# Mutational analysis of a minibinder against TrbC

The target was TrbC, a bacterial type-F conjugative transfer system pilin assembly protein.

Target sequence: NGPIDFDAMLAGAQGNLVDPRSGPMLVGFASLSMPEASLKRMIGDVSQAGGVIVFRGFPAGNPMRFAGAMRRLVEPGQAASVLIDPRLFRAFAIDAAPTYVAVASDYAPCDSLTCTSAVPPFDRLSGNVTTRFALETIAAADGPGAPVAHAALA

Starting binder sequence: NKSGYSIDIDVSDDGITLRLTGPSKGKSTITLKLSRAAGFSLEELRAFLEELARHFLGVEDDEEIEEVAAAVVARIRRLLQ

In silico complex, binder last:
Amino acid sequence: NGPIDFDAMLAGAQGNLVDPRSGPMLVGFASLSMPEASLKRMIGDVSQAGGVIVFRGFPAGNPMRFAGAMRRLVEPGQAASVLIDPRLFRAFAIDAAPTYVAVASDYAPCDSLTCTSAVPPFDRLSGNVTTRFALETIAAADGPGAPVAHAALA
Amino acid sequence: NKSGYSIDIDVSDDGITLRLTGPSKGKSTITLKLSRAAGFSLEELRAFLEELARHFLGVEDDEEIEEVAAAVVARIRRLLQ
Repeated sequence: NGPIDFDAMLAGAQGNLVDPRSGPMLVGFASLSMPEASLKRMIGDVSQAGGVIVFRGFPAGNPMRFAGAMRRLVEPGQAASVLIDPRLFRAFAIDAAPTYVAVASDYAPCDSLTCTSAVPPFDRLSGNVTTRFALETIAAADGPGAPVAHAALA
Repeated sequence: NKSGYSIDIDVSDDGITLRLTGPSKGKSTITLKLSRAAGFSLEELRAFLEELARHFLGVEDDEEIEEVAAAVVARIRRLLQ
């Protein structure tokens, strides 16, 4: 009934890892403080485009509030890819939501709160914009995230 | 099992991935990864799973909710070996 023993998880998982995929290459950084309609749209659009929605943590340390929010935010019949991971906010220097990130290549997610492992070049777009606008903007800028944005728009 | 929903669990070196699918056609599916860095206890995980069963999966029977959460926690413990 205590904390999850991550050391035991690491020992067991290493023998069973087939291909621990790199971190997500299209990421929508989100917060429950966003207007609900905007967040619903972002979750749907990013997930449909093959990306992942990332939250920094449970709101106010309350996982039950998060679970209730997910019921309201994920539309019937929709598949959503959601991650709770403060490390990704640090890795991409995210200080606002919504923020879209498109990463140039695979990378391994850092497993420490203080980790500063290098991420590949990426594009980042912060602002109250639609997922399509963000992807079109990244694609048109022809930066390191453009291939990911082009693939998501196809 | 009793309500036709599904919960798939994958344990990795950086966290736990839950794939939750509701009991009916057209029901939402969520893949939820709980990063090791989020810092939760087993008790918090159990409470979280109860709320997911109630609020996301739509399970109404309190006894079934408790059974689902306990079963997932037990499976996670076995996978941690």

Nothing was assayed; all structures and effects on binding were predicted computationally.

## 1. F40P, E44A, E51L and L52V

Together, these binder mutations were predicted to disfavor binding relative to the starting design, which was kept. Loop residue F40 had rested against target I4, while E51 and L52 in helix 1 met target M64 and A67; E44 had no stable partner. The mutant could not be placed reliably on the target, so its contacts offered no explanation.

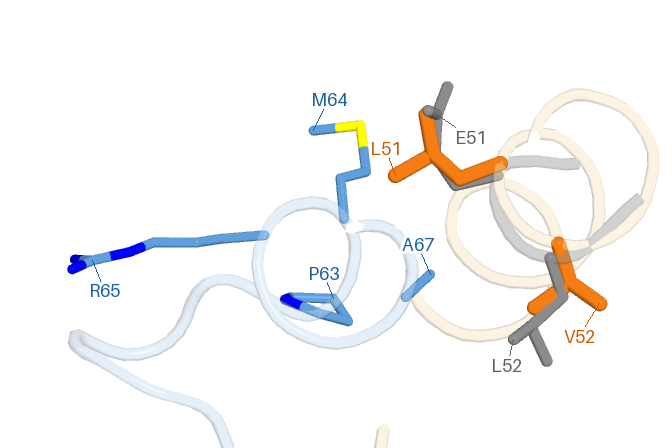
E51L and L52V overlaid on the earlier pose, with old side chains gray, new ones orange and target P63, M64, R65 and A67 blue. In every panel, a dashed line is a polar contact in that particular model; only those that persist from model to model count as bonds in the text.

## 2. G15L and F48M

G15L and F48M were evaluated together, and the prediction was strongly favorable, making this the best design so far. In strand 2, position 15 exchanged a marginal contact with target F6 for one with L83. In helix 1, F48 had contacted target F58, P63 and F66, whereas M48 kept only P63. The binder shifted, bringing its L34 and F40 against target F58 and its E44 against target P63. Flexible methionine may have permitted this repacking, although neither mutation was tested alone.

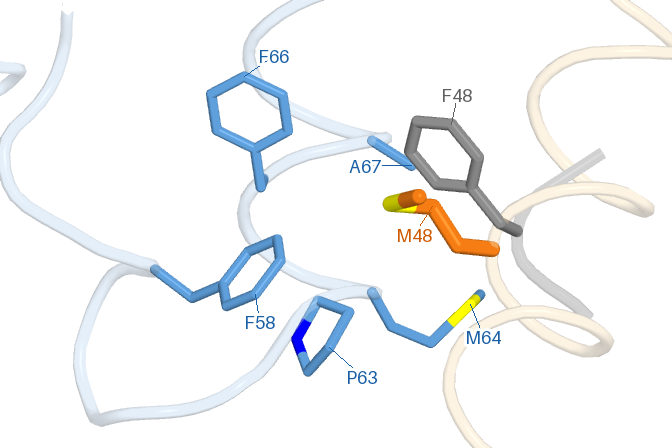
F48M beside target F58, P63, M64, F66 and A67.

## 3. S28R, L34V, A38V and R75F

With these mutations in place, the modelled binder underperformed the best design so far. Loop residue 28 moved its hydrogen bond from the backbone of target G77 to that of V74. In strand 3, V34 retained target F58 and I84, which loop residue V38 also engaged, and F75 in helix 2 reached target L10. Lost hydrogen bonds from binder S35 to target D85 and binder H55 to target R71 may have outweighed the added packing.

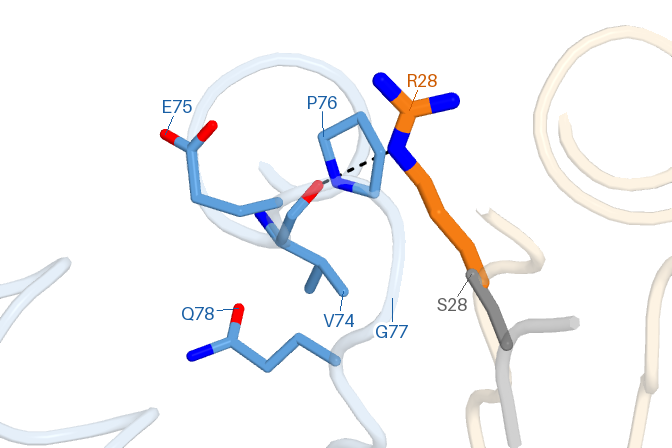
S28R beside target V74, E75, P76, G77 and Q78.

## 4. L15I, H55W, E67Y and R75H

This combination was predicted to weaken binding. In helix 1, W55 lay against target M70 and R71 but lacked the histidine's hydrogen bond to the R71 backbone. Position 15 remained peripheral, while in helix 2, Y67 grazed target F6 and H75 met target L10. Binder T29 also lost its backbone pairing with target Q78, a possible cost that could not be assigned to any one mutation.

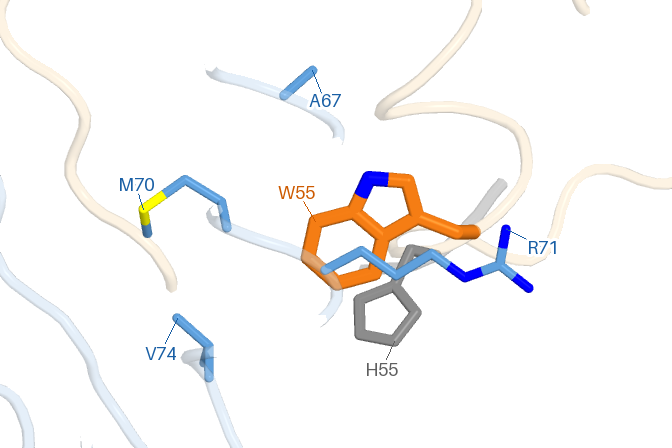
H55W beside target A67, M70, R71 and V74.

## 5. K27E

For K27E, the computed effect on binding was neutral, and the mutation was not retained. This loop lysine had only brushed target G77 and Q78. In a shifted pose, the glutamate formed a backbone hydrogen bond with G77. Such bonds need no particular side chain, which may explain why charge reversal was tolerated.

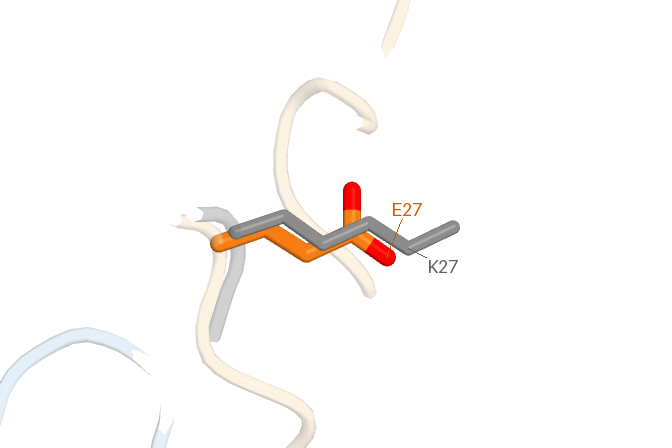
K27E with the old binder overlaid on the new pose and no target residue near enough to draw.

## 6. A37V

Carrying A37V, the binder was predicted to fall short of the best design so far. Both residues at this loop position contacted target P86 and R87, but nearby binder S35 lost its hydrogen bond to target D85. The branched side chain may have disturbed the end of strand 3.

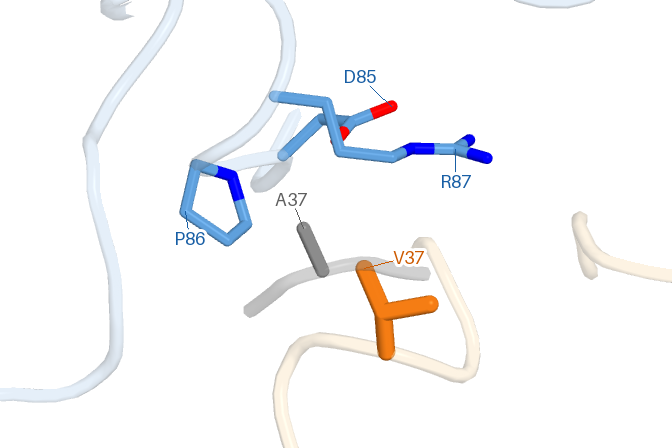
A37V beside target D85, P86 and R87.

## 7. Y5D and A71E

Y5D, in the N-terminal loop, and A71E, in helix 2, were predicted to disfavor binding. Neither position touched the target consistently before or after. Binder T29 and I30 even gained contacts with target A79 and M70, so the interface did not explain the decline.

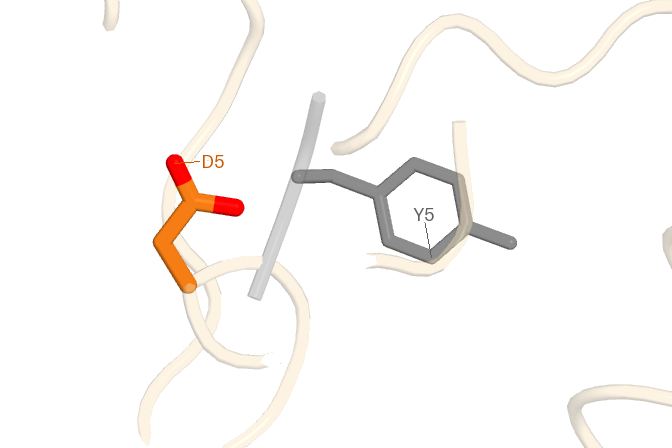
Y5D with the old binder overlaid on the new pose and no target residue near enough to draw.

## 8. I7W

When I7W was evaluated, the prediction was unfavorable. Neither side chain at this strand 1 position had a lasting target contact. The bulky indole may have strained the binder's own fold, though the contacts gave no evidence of this.

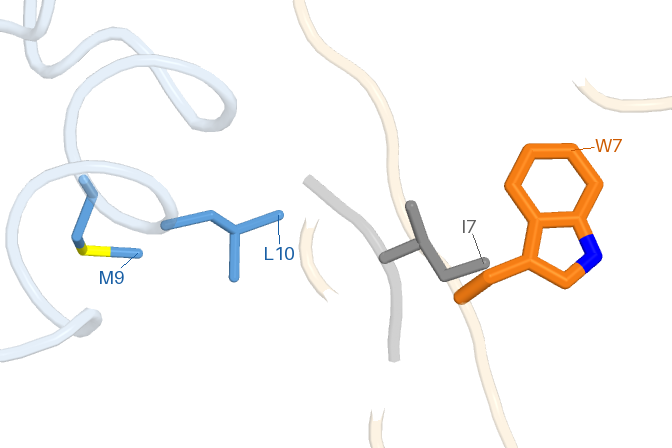
I7W beside target M9 and L10.

## 9. K33Y and R75F

With K33Y and R75F, the modelled binder roughly matched the best design so far, which was kept. In strand 3, Y33 preserved the lysine's backbone bonds to target V82 and I84 and its contact with L83, and added P20 and V52. F75 reached target F6 and L10, where arginine had no steady partner. Loss of the hydrogen bond between binder S35 and target D85 may have offset these gains.

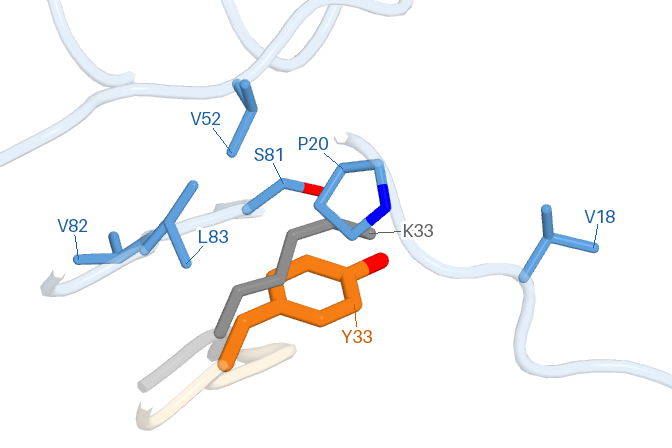
K33Y beside target V18, P20, V52, S81, V82 and L83.

## 10. R19Q

R19Q, at the edge of the binding region, had a neutral predicted influence and was dropped. Both polar side chains at this strand 2 position only skimmed target N16, suggesting that the positive charge contributed little.

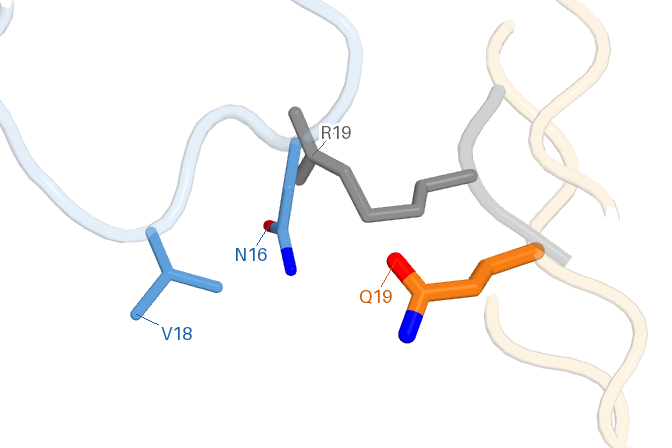
R19Q beside target N16 and V18.

## 11. R19F

The prediction for R19F was favorable, and this became the best design so far. Phenylalanine exchanged the glancing contact with target N16 for packing against target L17. A nonpolar ring plausibly suited that leucine better than arginine or glutamine did. Elsewhere, binder F56 gained target R71, while binder L32 lost target F66.

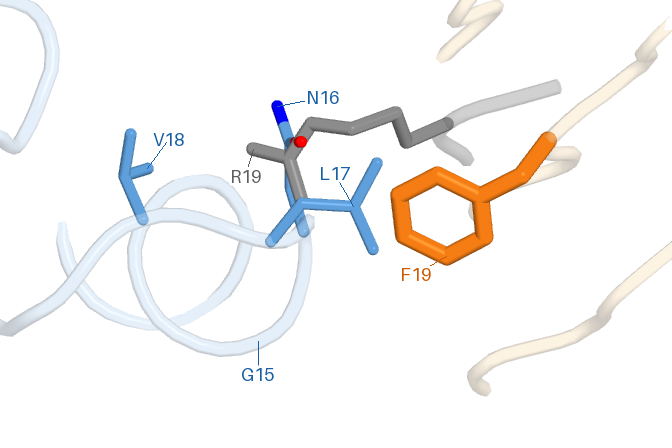
R19F beside target G15, N16, L17 and V18.

## 12. S35V

With S35V in place, the binder was predicted to perform far worse than the best design so far. At the end of strand 3, valine kept the backbone bond to target I84 and the contact with D85, but lacked the serine's hydrogen bond to R87. Binder A37 also lost target R87, and binder T29 unpaired from target Q78. The hydroxyl may have helped anchor the strand in this background.

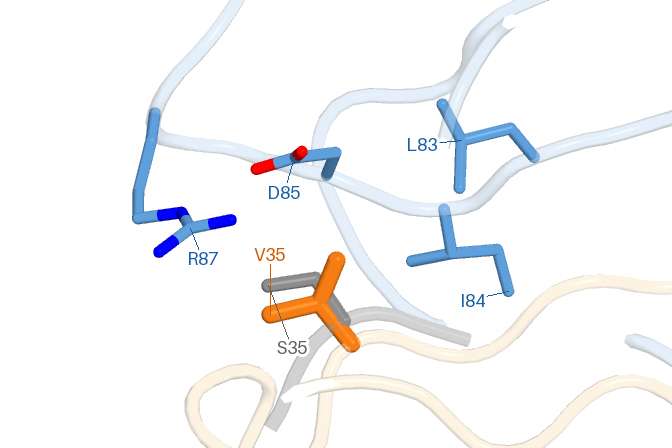
S35V beside target L83, I84, D85 and R87.

## 13. K33R

K33R, within the binding region, was predicted to leave binding about the same and was not retained. Arginine kept the strand pairing and the contact with target L83, adding hydrogen bonds to target S81 and the backbone of G12 and A13. These brought no evident benefit, perhaps because exposed polar groups bond comparably well to water.

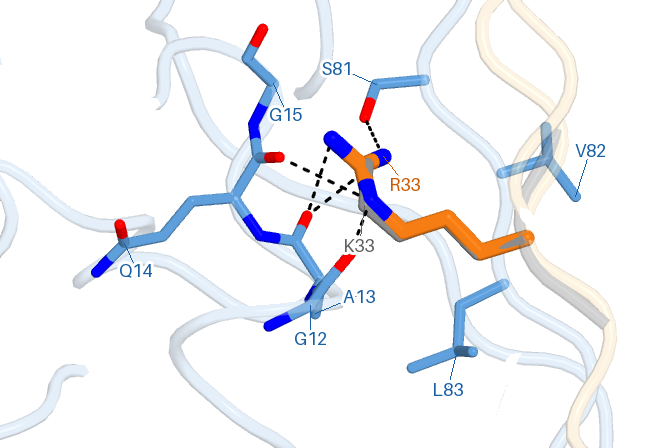
K33R beside target G12, A13, Q14, G15, S81, V82 and L83.

## 14. F19Y, K27G, A37V and H55K

Evaluated together, these mutations gave a strongly unfavorable prediction. Y19 retained target L17, G27 remained marginal, and V37 left target P86 for S112 and L113 while keeping R87. K55 still contacted target R71, but binder E51 lost its salt bridge to that arginine, and binder F56 lost target M70 and R71. Charge repulsion from K55 may have contributed, as may A37V, which had been unfavorable alone.

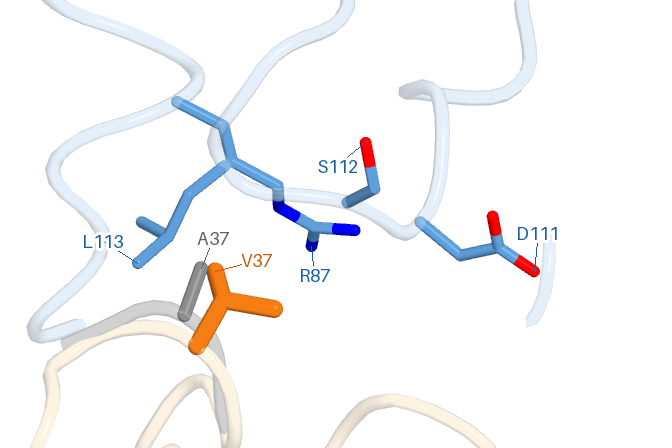
A37V beside target R87, D111, S112 and L113, with the old binder overlaid on the new pose.

## 15. G26N and T31N

Bearing G26N and T31N, the modelled binder was about level with the best design so far, which was kept. Loop residue 26 lost its backbone bond to target G77. In strand 3, N31 maintained the pairing with target A80 and V82 and added contact with S81. Preserved strand pairing may account for the tolerance.

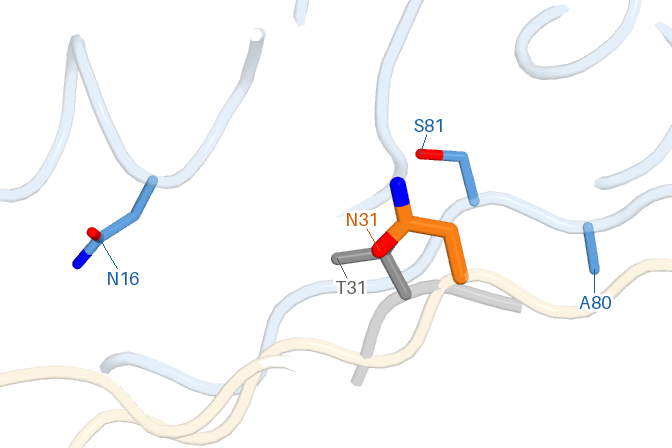
T31N beside target N16, A80 and S81.

## 16. G26N, K33R, S35V and H55G

Together, these mutations were predicted to favor binding and were retained. N26 kept the backbone bond to target G77, R33 reached target P20 and the V18 backbone, and V35 again lacked the hydrogen bond to target R87. G55 gave up most contact with target R71. The binder shifted, and its D14 gained a salt bridge to target R21, though close to the like-charged D19. The new pose may have compensated for S35V, which had been very costly alone, but no single mutation could be credited.

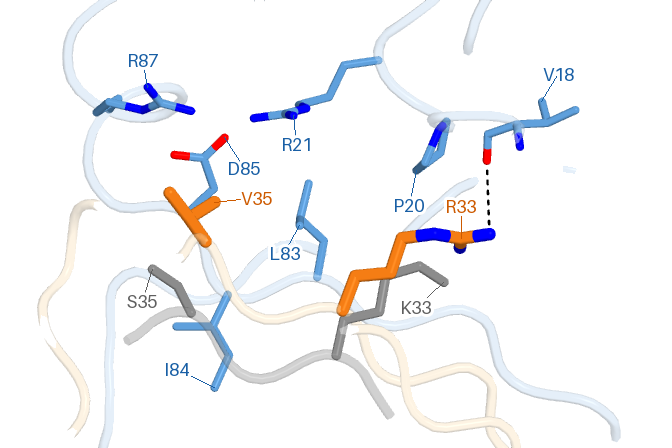
K33R and S35V beside target V18, P20, R21, L83, I84, D85 and R87.

## Final design and target preferences

Design 16 was the best overall, with a confidently modelled interface and far better predicted binding than the start. It carried G15L, R19F, G26N, K33R, S35V, F48M and H55G.

Final binder sequence: NKSGYSIDIDVSDDLITLFLTGPSKNKSTITLRLVRAAGFSLEELRAMLEELARGFLGVEDDEEIEEVAAAVVARIRRLLQ

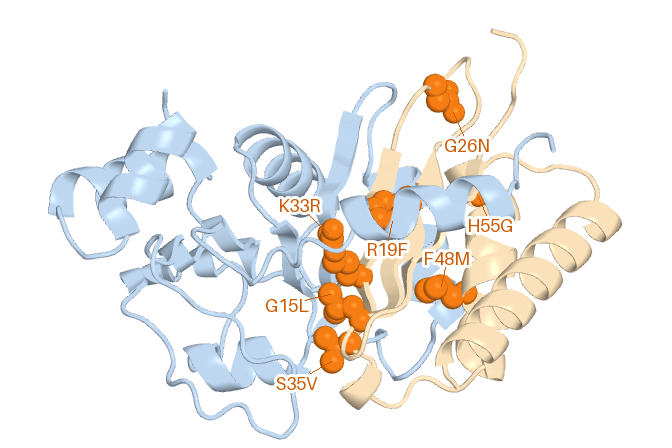
The final complex, with the target pale blue, the binder pale orange and side chains differing from the start as orange spheres.

The predictions favored a binder that paired strand 3 (residues 29–35) with target Q78–I84. Because this pairing used the backbone, positions 31 and 33 tolerated the side chains tried. Hydrophobic binder I30, L32 and L34 covered target V74, F66, V82 and I84, while binder F40, M48, L52 and F56 extended the packing across target F58, A67 and V74. Acidic binder D14 complemented target R21 and R87. Phenylalanine was favored at binder position 19, although its contact with target L17 did not persist in the final pose.

The predictions argued against valine at binder position 37, tryptophan at 7, and replacing S35 with valine on its own. Tryptophan or lysine at 55 appeared only in unfavorable combinations. Added contacts did not reliably improve predicted binding, and the largest gain accompanied a change in how the whole binder sat on the target.